# Mutating a minibinder against ribosomal RNA small subunit methyltransferase A

The target is ribosomal RNA small subunit methyltransferase A from Alphaproteobacteria.

Target sequence: MRKPKEVSAIAPSSAAVARMMTDGVETVEGPILEIGPGTGSFTKVLLERGIAPERLILMELNARFCEELRQRFPGVRVLNQPAQQIGSIGVENLGCVISGVPVLARPQIQREVVGNAFKVMAPDGVFVQITYSPNAPIPEDVQAEMGITARKRGTVWANLPPARVFEFRSRPN

Starting binder sequence: EKRPLSEEEIEEVLEAGREELEKTEDPEDVEWFIEFLRENLRDARREGVYIEDPAAFLRAFIEWFRARKAQ

Computed backbone of the complex, before any changes:
Amino acid sequence: MRKPKEVSAIAPSSAAVARMMTDGVETVEGPILEIGPGTGSFTKVLLERGIAPERLILMELNARFCEELRQRFPGVRVLNQPAQQIGSIGVENLGCVISGVPVLARPQIQREVVGNAFKVMAPDGVFVQITYSPNAPIPEDVQAEMGITARKRGTVWANLPPARVFEFRSRPN
Amino acid sequence: EKRPLSEEEIEEVLEAGREELEKTEDPEDVEWFIEFLRENLRDARREGVYIEDPAAFLRAFIEWFRARKAQ
Repeated sequence: MRKPKEVSAIAPSSAAVARMMTDGVETVEGPILEIGPGTGSFTKVLLERGIAPERLILMELNARFCEELRQRFPGVRVLNQPAQQIGSIGVENLGCVISGVPVLARPQIQREVVGNAFKVMAPDGVFVQITYSPNAPIPEDVQAEMGITARKRGTVWANLPPARVFEFRSRPN
Repeated sequence: EKRPLSEEEIEEVLEAGREELEKTEDPEDVEWFIEFLRENLRDARREGVYIEDPAAFLRAFIEWFRARKAQ
């Protein structure tokens, strides 16, 4: 099917971003972790796609958002902790990480978060990252150094700025 | 006809964005924004994407840029 290649002046649909970010999550086993859920727009889509709340872990820095998320999504574990601590929250074999925090201006933080995530990721686990640049948020030489690869899922042109979704996976041997 | 922006039209959008941001932003931040916007406009052209309202497109980028800096 032909994908949309037009950009409207009208506000873009966050549903298209959420759909691309959560694509394939139904086939993932193990815990699913969301970084920076904010008010929970991706969280809601994960649940709608049939993910049991007990499999979801949310990491959110804003304490007020944490309280709101706990009230809106019973059974979902909400951690008021920085994403850099993903490797020390007592969770292993993550099947999927969904990062709603675009980190264009903070590449060192992005590298730290992704690196720590892959210490606790399942071997076939995927880290899904939104960004507003056409380029992967981690350069290829750094990806190689970290033992990961990146694939662009696509661009949501209905979003302004256009949203790109990349996935990182462990590099095969 | 629905067609991607030409290179000339891209440069016009970039210049409009520069003029707006120079009023309030440091030169280094303006140059970062211009290159960020250029990358996105060239990606749209490369992908054959039609931008119905380039001025609205630019405004959305500026608003995003300003909101991001407020953090």

None of these binders has been made or assayed; all structures and binding effects are computed predictions.

## Variant 1: E39N and D53L

With E39N and D53L, the binder's predicted affinity falls below that of the starting design. In the binder's second helix, N39 rests against target P134 just as E39 does. Loop position 53 has no lasting target contact as either aspartate or leucine. Both mutations remove a negative charge, but the contacts do not explain the loss. The starting sequence remains the working design.

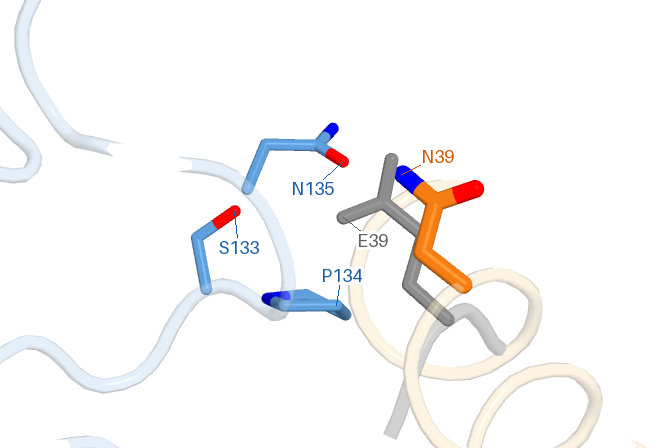
E39N, with the old side chain in gray, the new one in orange, and target S133, P134 and N135 in blue. Each close-up shows one of several predicted models, with close polar atoms joined by dashes; the discussion ignores those that don't recur across predictions.

## Variant 2: D53F and F61V

D53F and F61V together make predicted binding weaker. In the binder's third helix, F61 lies against target P161 and P162, whereas the shorter valine only grazes P161. Aromatic rings pack well on proline, so losing this ring is a plausible cause. Position 53 still has no steady target partner, though D53F may contribute too.

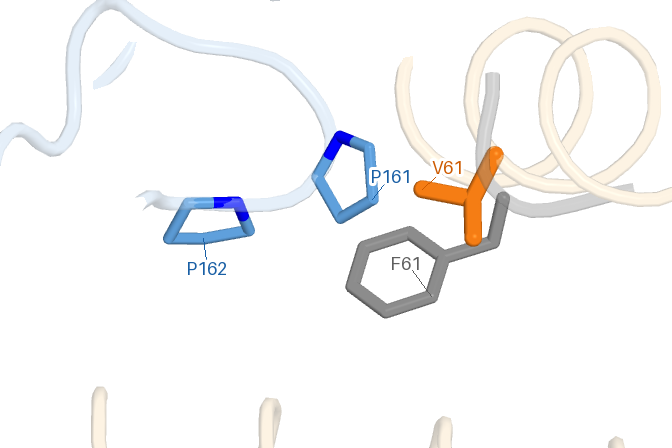
F61V beside target P161 and P162.

## Variant 3: D43Y and I51Y

The D43Y/I51Y mutant is expected to bind far less avidly than the working design, and it cannot be placed reliably on the target. Binder D43, in the second helix, forms a salt bridge with target R164 and packs against target P134 and W157. Tyrosine removes the charge and adds bulk, which probably suits this site poorly. Binder loop residue I51 has no stable target contact, but its mutation cannot be ruled out as a cause.

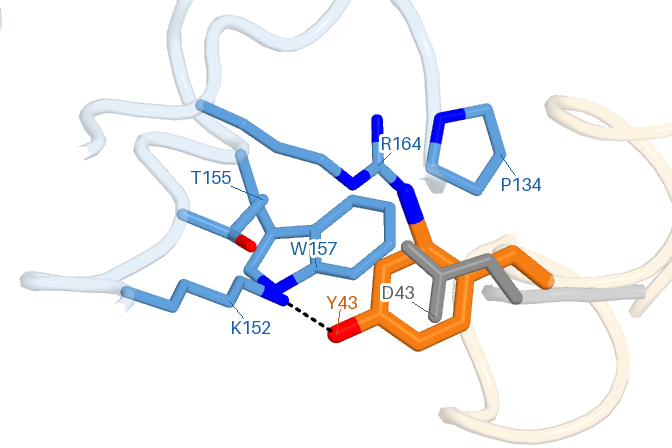
D43Y among target P134, K152, T155, W157 and R164.

## Variant 4: A44L and D53N

In the A44L/D53N variant, modelled recognition of the target is poorer. Second-helix position 44 touches target W157 as either alanine or leucine, position 53 stays unengaged, and binder F61 gains contact with target L160. These contacts offer no clear explanation. Leucine may be too large beside the tryptophan, or the loop may prefer its aspartate.

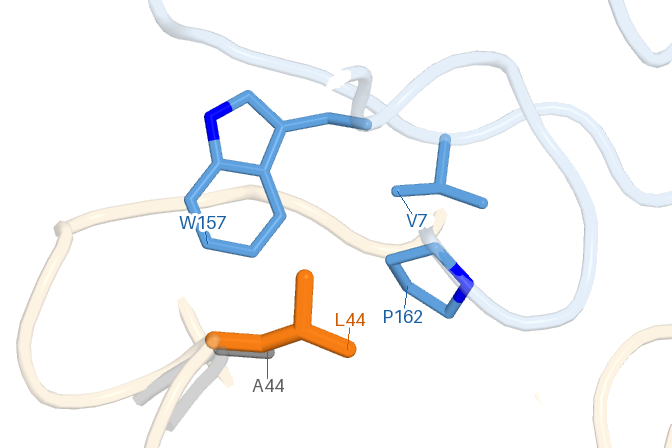
A44L near target V7, W157 and P162.

## Variant 5: Y50R and R68I

With Y50R and R68I, predicted affinity stays about where it is. Binder loop residue Y50 brushes target K5, E6 and V7, and third-helix R68 brushes target A105. Neither replacement keeps a steady contact, and the binder shifts on the target. Such light contacts seem to contribute little here. The working design is unchanged.

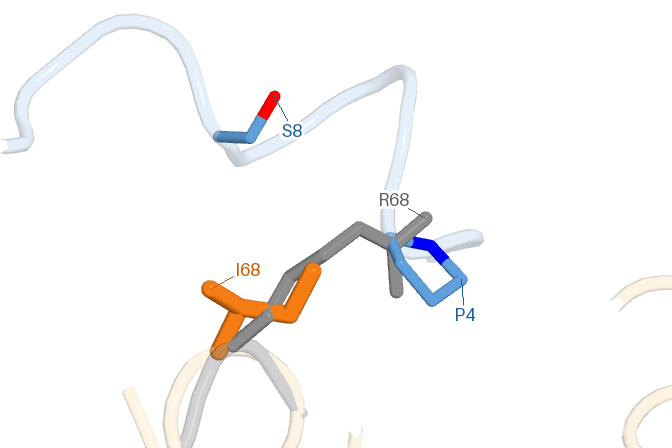
R68I with target P4 and S8, the old binder overlaid on the new pose.

## Variant 6: D26S and E52P

D26S and E52P make predicted binding stronger. Binder loop residue E52 holds a negative charge close to the equally negative target E6. Proline packs against that glutamate instead, and neighboring binder Y50 now settles against it too. Relief of repulsion is a likely explanation, perhaps helped by proline stiffening the loop.

Position 26, in another loop, has no steady target contact before or after, although its effect is not separated. Both mutations enter the working design.

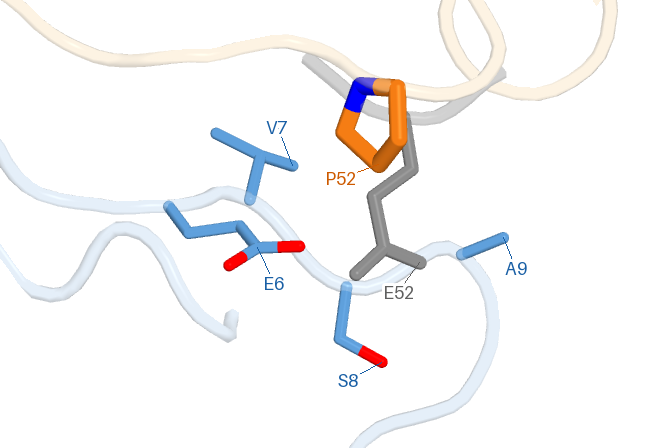
E52P alongside target E6, V7, S8 and A9.

## Variant 7: F36H and A56P

The F36H/A56P mutant is predicted to bind much less avidly than the new working design, and no dependable bound arrangement emerges. Second-helix F36 sits against target L104, Y132 and P161, a largely nonpolar patch that may suit polar histidine poorly. Binder A56 only skims target A9, but proline there could distort the third helix, since it lacks a backbone hydrogen-bond donor. Either mutation could be responsible.

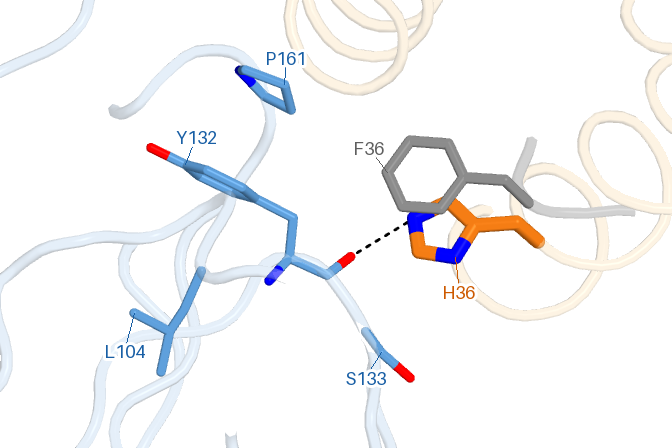
F36H with target L104, Y132, S133 and P161.

## Variant 8: F57I and F61M

In the F57I/F61M variant, predicted recognition is far poorer. Binder F57 contacts target V7 and L160, while isoleucine contacts A9 and L160. At position 61, methionine keeps target P161 but trades P162 for L160. Binder P52 also loses its packing on target E6. Both replacements are hydrophobic, which suggests that this face of the third helix needs the shape of at least one of the rings.

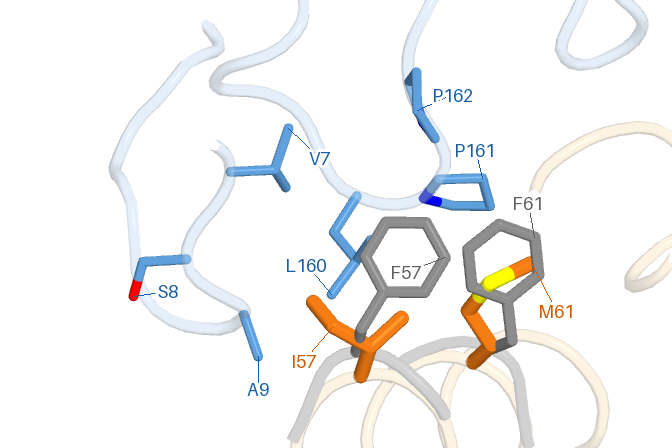
F57I and F61M with target V7, S8, A9, L160, P161 and P162.

## Variant 9: E39K and V49I

With E39K and V49I, computed affinity falls sharply, and the binder's placement becomes uncertain. Binder loop residue V49 nestles among target K5, E6, V7 and W157, where even one extra carbon might crowd the fit. E39K reverses the charge of a side chain lying on target P134. The two effects cannot be told apart.

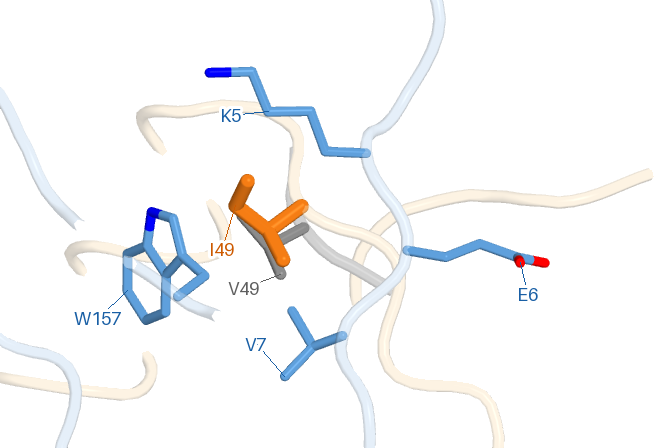
V49I among target K5, E6, V7 and W157.

## Variant 10: R46E and I51F

R46E and I51F make predicted binding much weaker. Locally, both look helpful. Second-helix R46 sits near the like charge of target K152, and glutamate removes that pairing without forming a steady contact. F51 packs on target V7, which I51 hardly reaches. Binder E47 even gains a salt bridge with target K152 and hydrogen bonds to target T155 and W157.

However, binder F36 loses target L104 and Y132, and binder F57 loses target V7. The new contacts apparently fail to repay the lost aromatic packing, which is a reason to inspect the whole interface after any mutation.

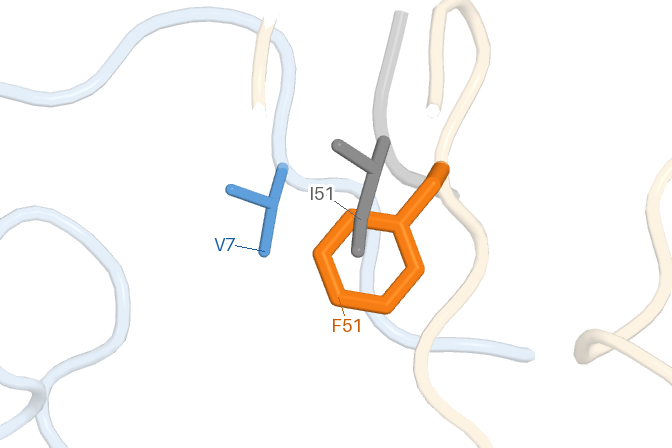
I51F next to target V7.

## Variant 11: N40S and D43V

The N40S/D43V mutant is expected to bind far less avidly than the working design, with no trustworthy model of the complex. Second-helix N40 hydrogen-bonds to target R164 and the backbone of target Y132, while binder D43 pairs with the same arginine. Serine is probably too short to bridge those partners, and valine cannot form a salt bridge. This polar cluster appears important, though each residue's share is unknown.

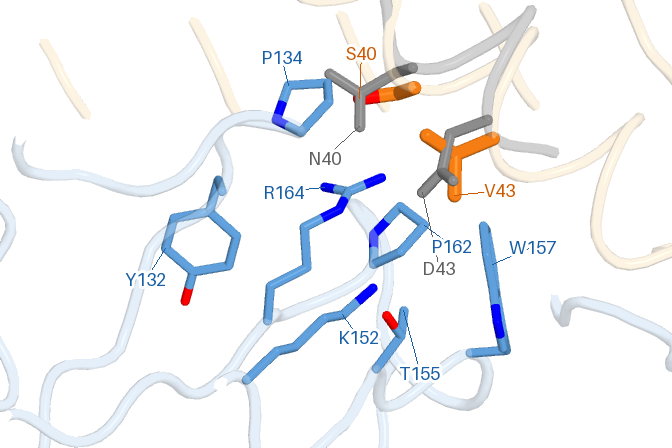
N40S and D43V with target Y132, P134, K152, T155, W157, P162 and R164.

## Variant 12: E47I and W64F

In the E47I/W64F variant, computed recognition is poorer. Isoleucine at second-helix position 47 keeps contact with target W157 but gives up the glutamate's salt bridge to target K5. In the third helix, F64 retains the tryptophan's contacts with target L104 and P161 and adds Y132.

Elsewhere, binder W32 reaches target L104 and binder E39 hydrogen-bonds to target S133, while binder D43 parts from target W157. The lost salt bridge and packing may outweigh the gains.

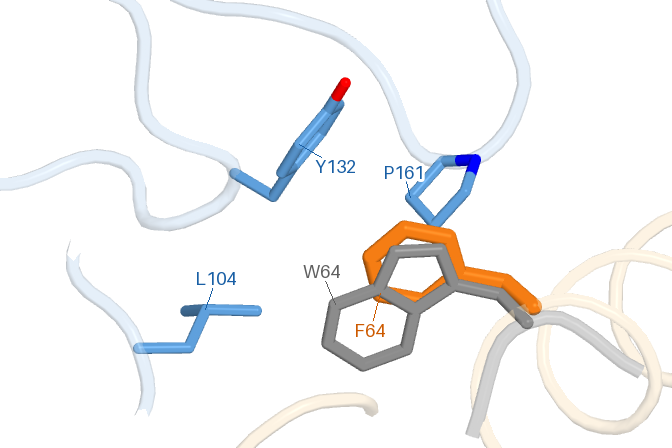
W64F against target L104, Y132 and P161.

## Variant 13: A44W and W64F

With A44W and W64F, predicted affinity drops steeply, and the binder finds no convincing position. Binder A44 already touches target W157, so there may be no room for tryptophan, in keeping with the A44L variant. W64F alters the side chain facing target L104 and P161, and it may share responsibility.

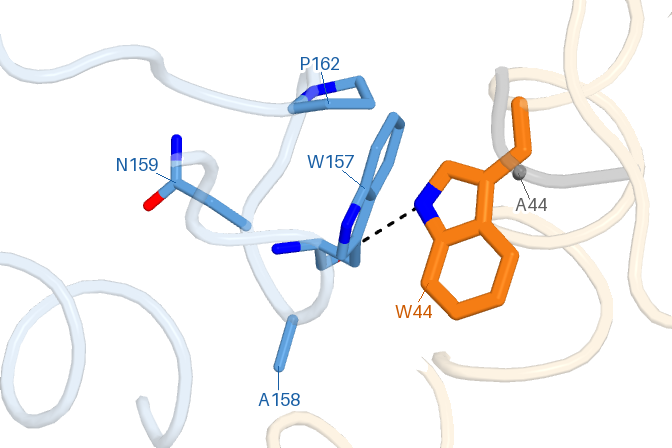
A44W near target W157, A158, N159 and P162.

## Variant 14: E39A and W64V

E39A and W64V make modelled binding stronger. Alanine keeps the contact with target P134, so that contact needs no long, charged side chain. Valine touches target Y132 as well as the tryptophan's partners, L104 and P161. Binder F36 exchanges target P161 for S133, binder A60 picks up target P161, and binder Q71 gains a backbone hydrogen bond with target R106.

The smaller side chains may let the helices seat better. Phenylalanine at position 64 reaches the same target residues as valine, so that set of partners alone does not explain the gain. Neither mutation is isolated, and both join the working design.

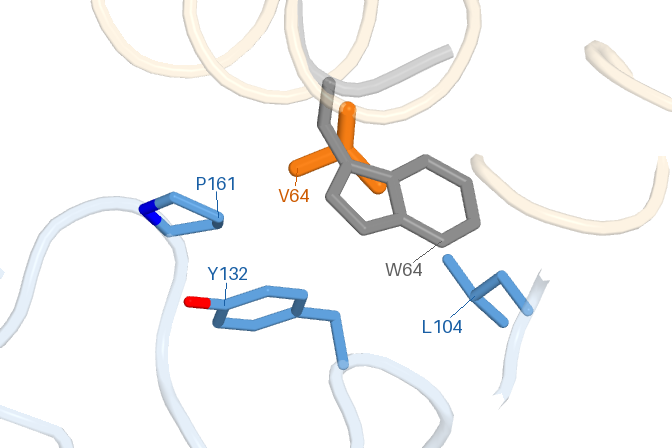
W64V with target L104, Y132 and P161, the old binder overlaid on the new pose.

## Variant 15: L5M and E47H

The L5M/E47H mutant is predicted to bind much less avidly than the updated working design, and its bound orientation is unresolved. Binder L5, in the opening loop, has no steady target contact. Binder E47 now lies against target W157 without its earlier salt bridge. Histidine changes both shape and charge at the interface, making it the likelier cause.

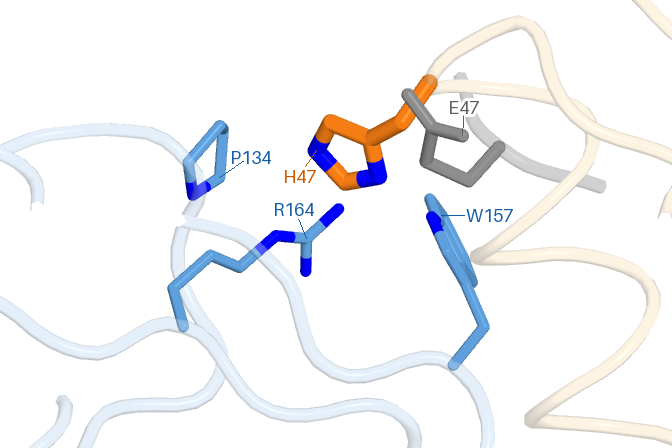
E47H with target P134, W157 and R164.

## Variant 16: L5M and R42Q

In the L5M/R42Q variant, predicted recognition is essentially intact. Neither position 5 nor second-helix position 42 engages the target steadily, before or after. Because L5M is tolerated here, E47H probably accounts for the previous loss. The working design stays as it is.

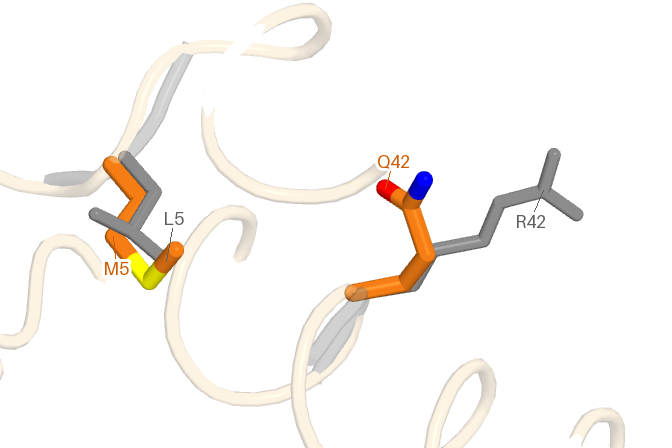
L5M and R42Q, with no target residue near enough to draw.

## Variant 17: V13L and K69V

With V13L and K69V, computed affinity holds roughly level. Position 13 in the first helix and position 69 in the third make no persistent target contact with either side chain, which fits the outcome. Neither mutation is kept.

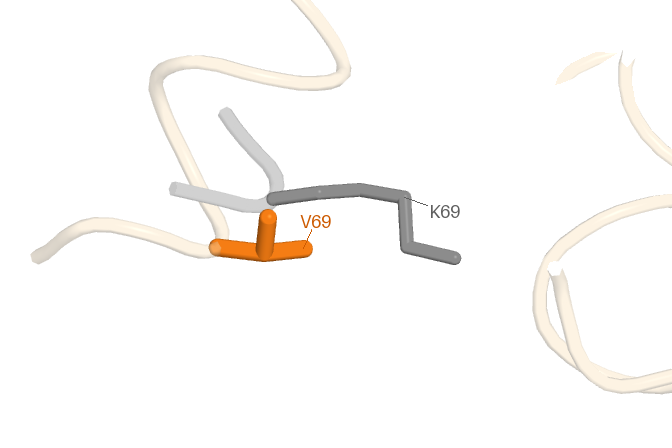
K69V, with no target residue within drawing range.

## Variant 18: E19A and K69V

E19A and K69V make little difference to predicted binding. First-helix position 19, like position 69, lacks a steady target partner in either form, so these charges appear dispensable for the interface. Neither mutation is carried forward.

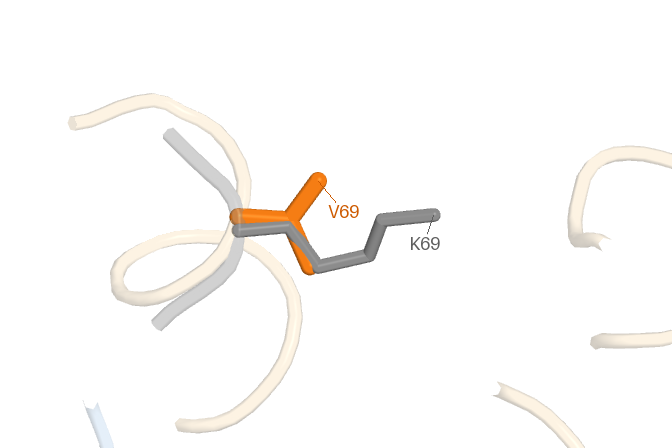
K69V in this variant, again with no target residue close enough to show.

## The resulting design

The best design carries D26S, E39A, E52P and W64V. It is predicted to bind far better than the starting design, and its interface is modelled with confidence.

Final sequence: EKRPLSEEEIEEVLEAGREELEKTESPEDVEWFIEFLRANLRDARREGVYIPDPAAFLRAFIEVFRARKAQ

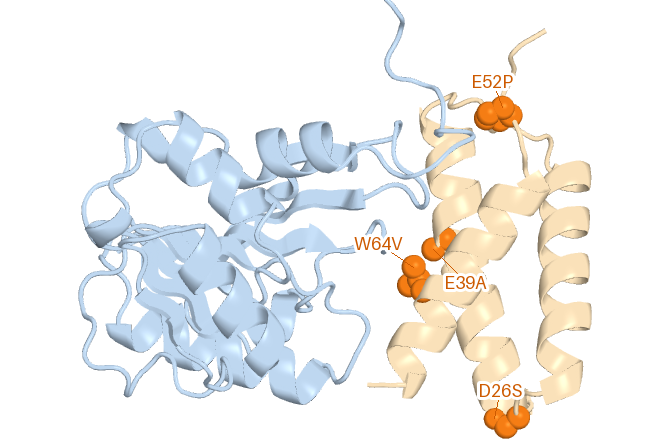
The whole final complex, with the target in pale blue, the binder in pale orange and the side chains that differ from the start as orange spheres.

## What this target wants from a binder

On the binder's second helix, the predictions favor an aromatic F36 against target L104, Y132 and S133. They also favor the polar pair N40 and D43, which holds target R164 through a hydrogen bond and a salt bridge. Small side chains suit positions 39 and 44, beside target P134 and W157 respectively, and glutamate is the preferred residue of those tried at 47.

In the following loop, the favored arrangement puts V49 against target K5, E6 and W157, with the backbone of binder Y50 hydrogen-bonded to those of target K5 and V7. Binder I51 rests on target V7, and an uncharged P52 lies along target E6, V7 and A9.

On the third helix, the predictions favor aromatic F57 and F61, which together with A60 cover target L160, P161 and P162. A compact, hydrophobic V64 meets target L104, Y132 and P161.

The predictions argue against a negative charge next to target E6, bulk at binder position 44, proline within the third helix, and loss of the interface phenylalanines or the partners of target R164. The mutations tried at binder positions 13, 19, 42 and 69 bring no predicted gain. Because every variant pairs two mutations, these preferences for individual positions remain inferences.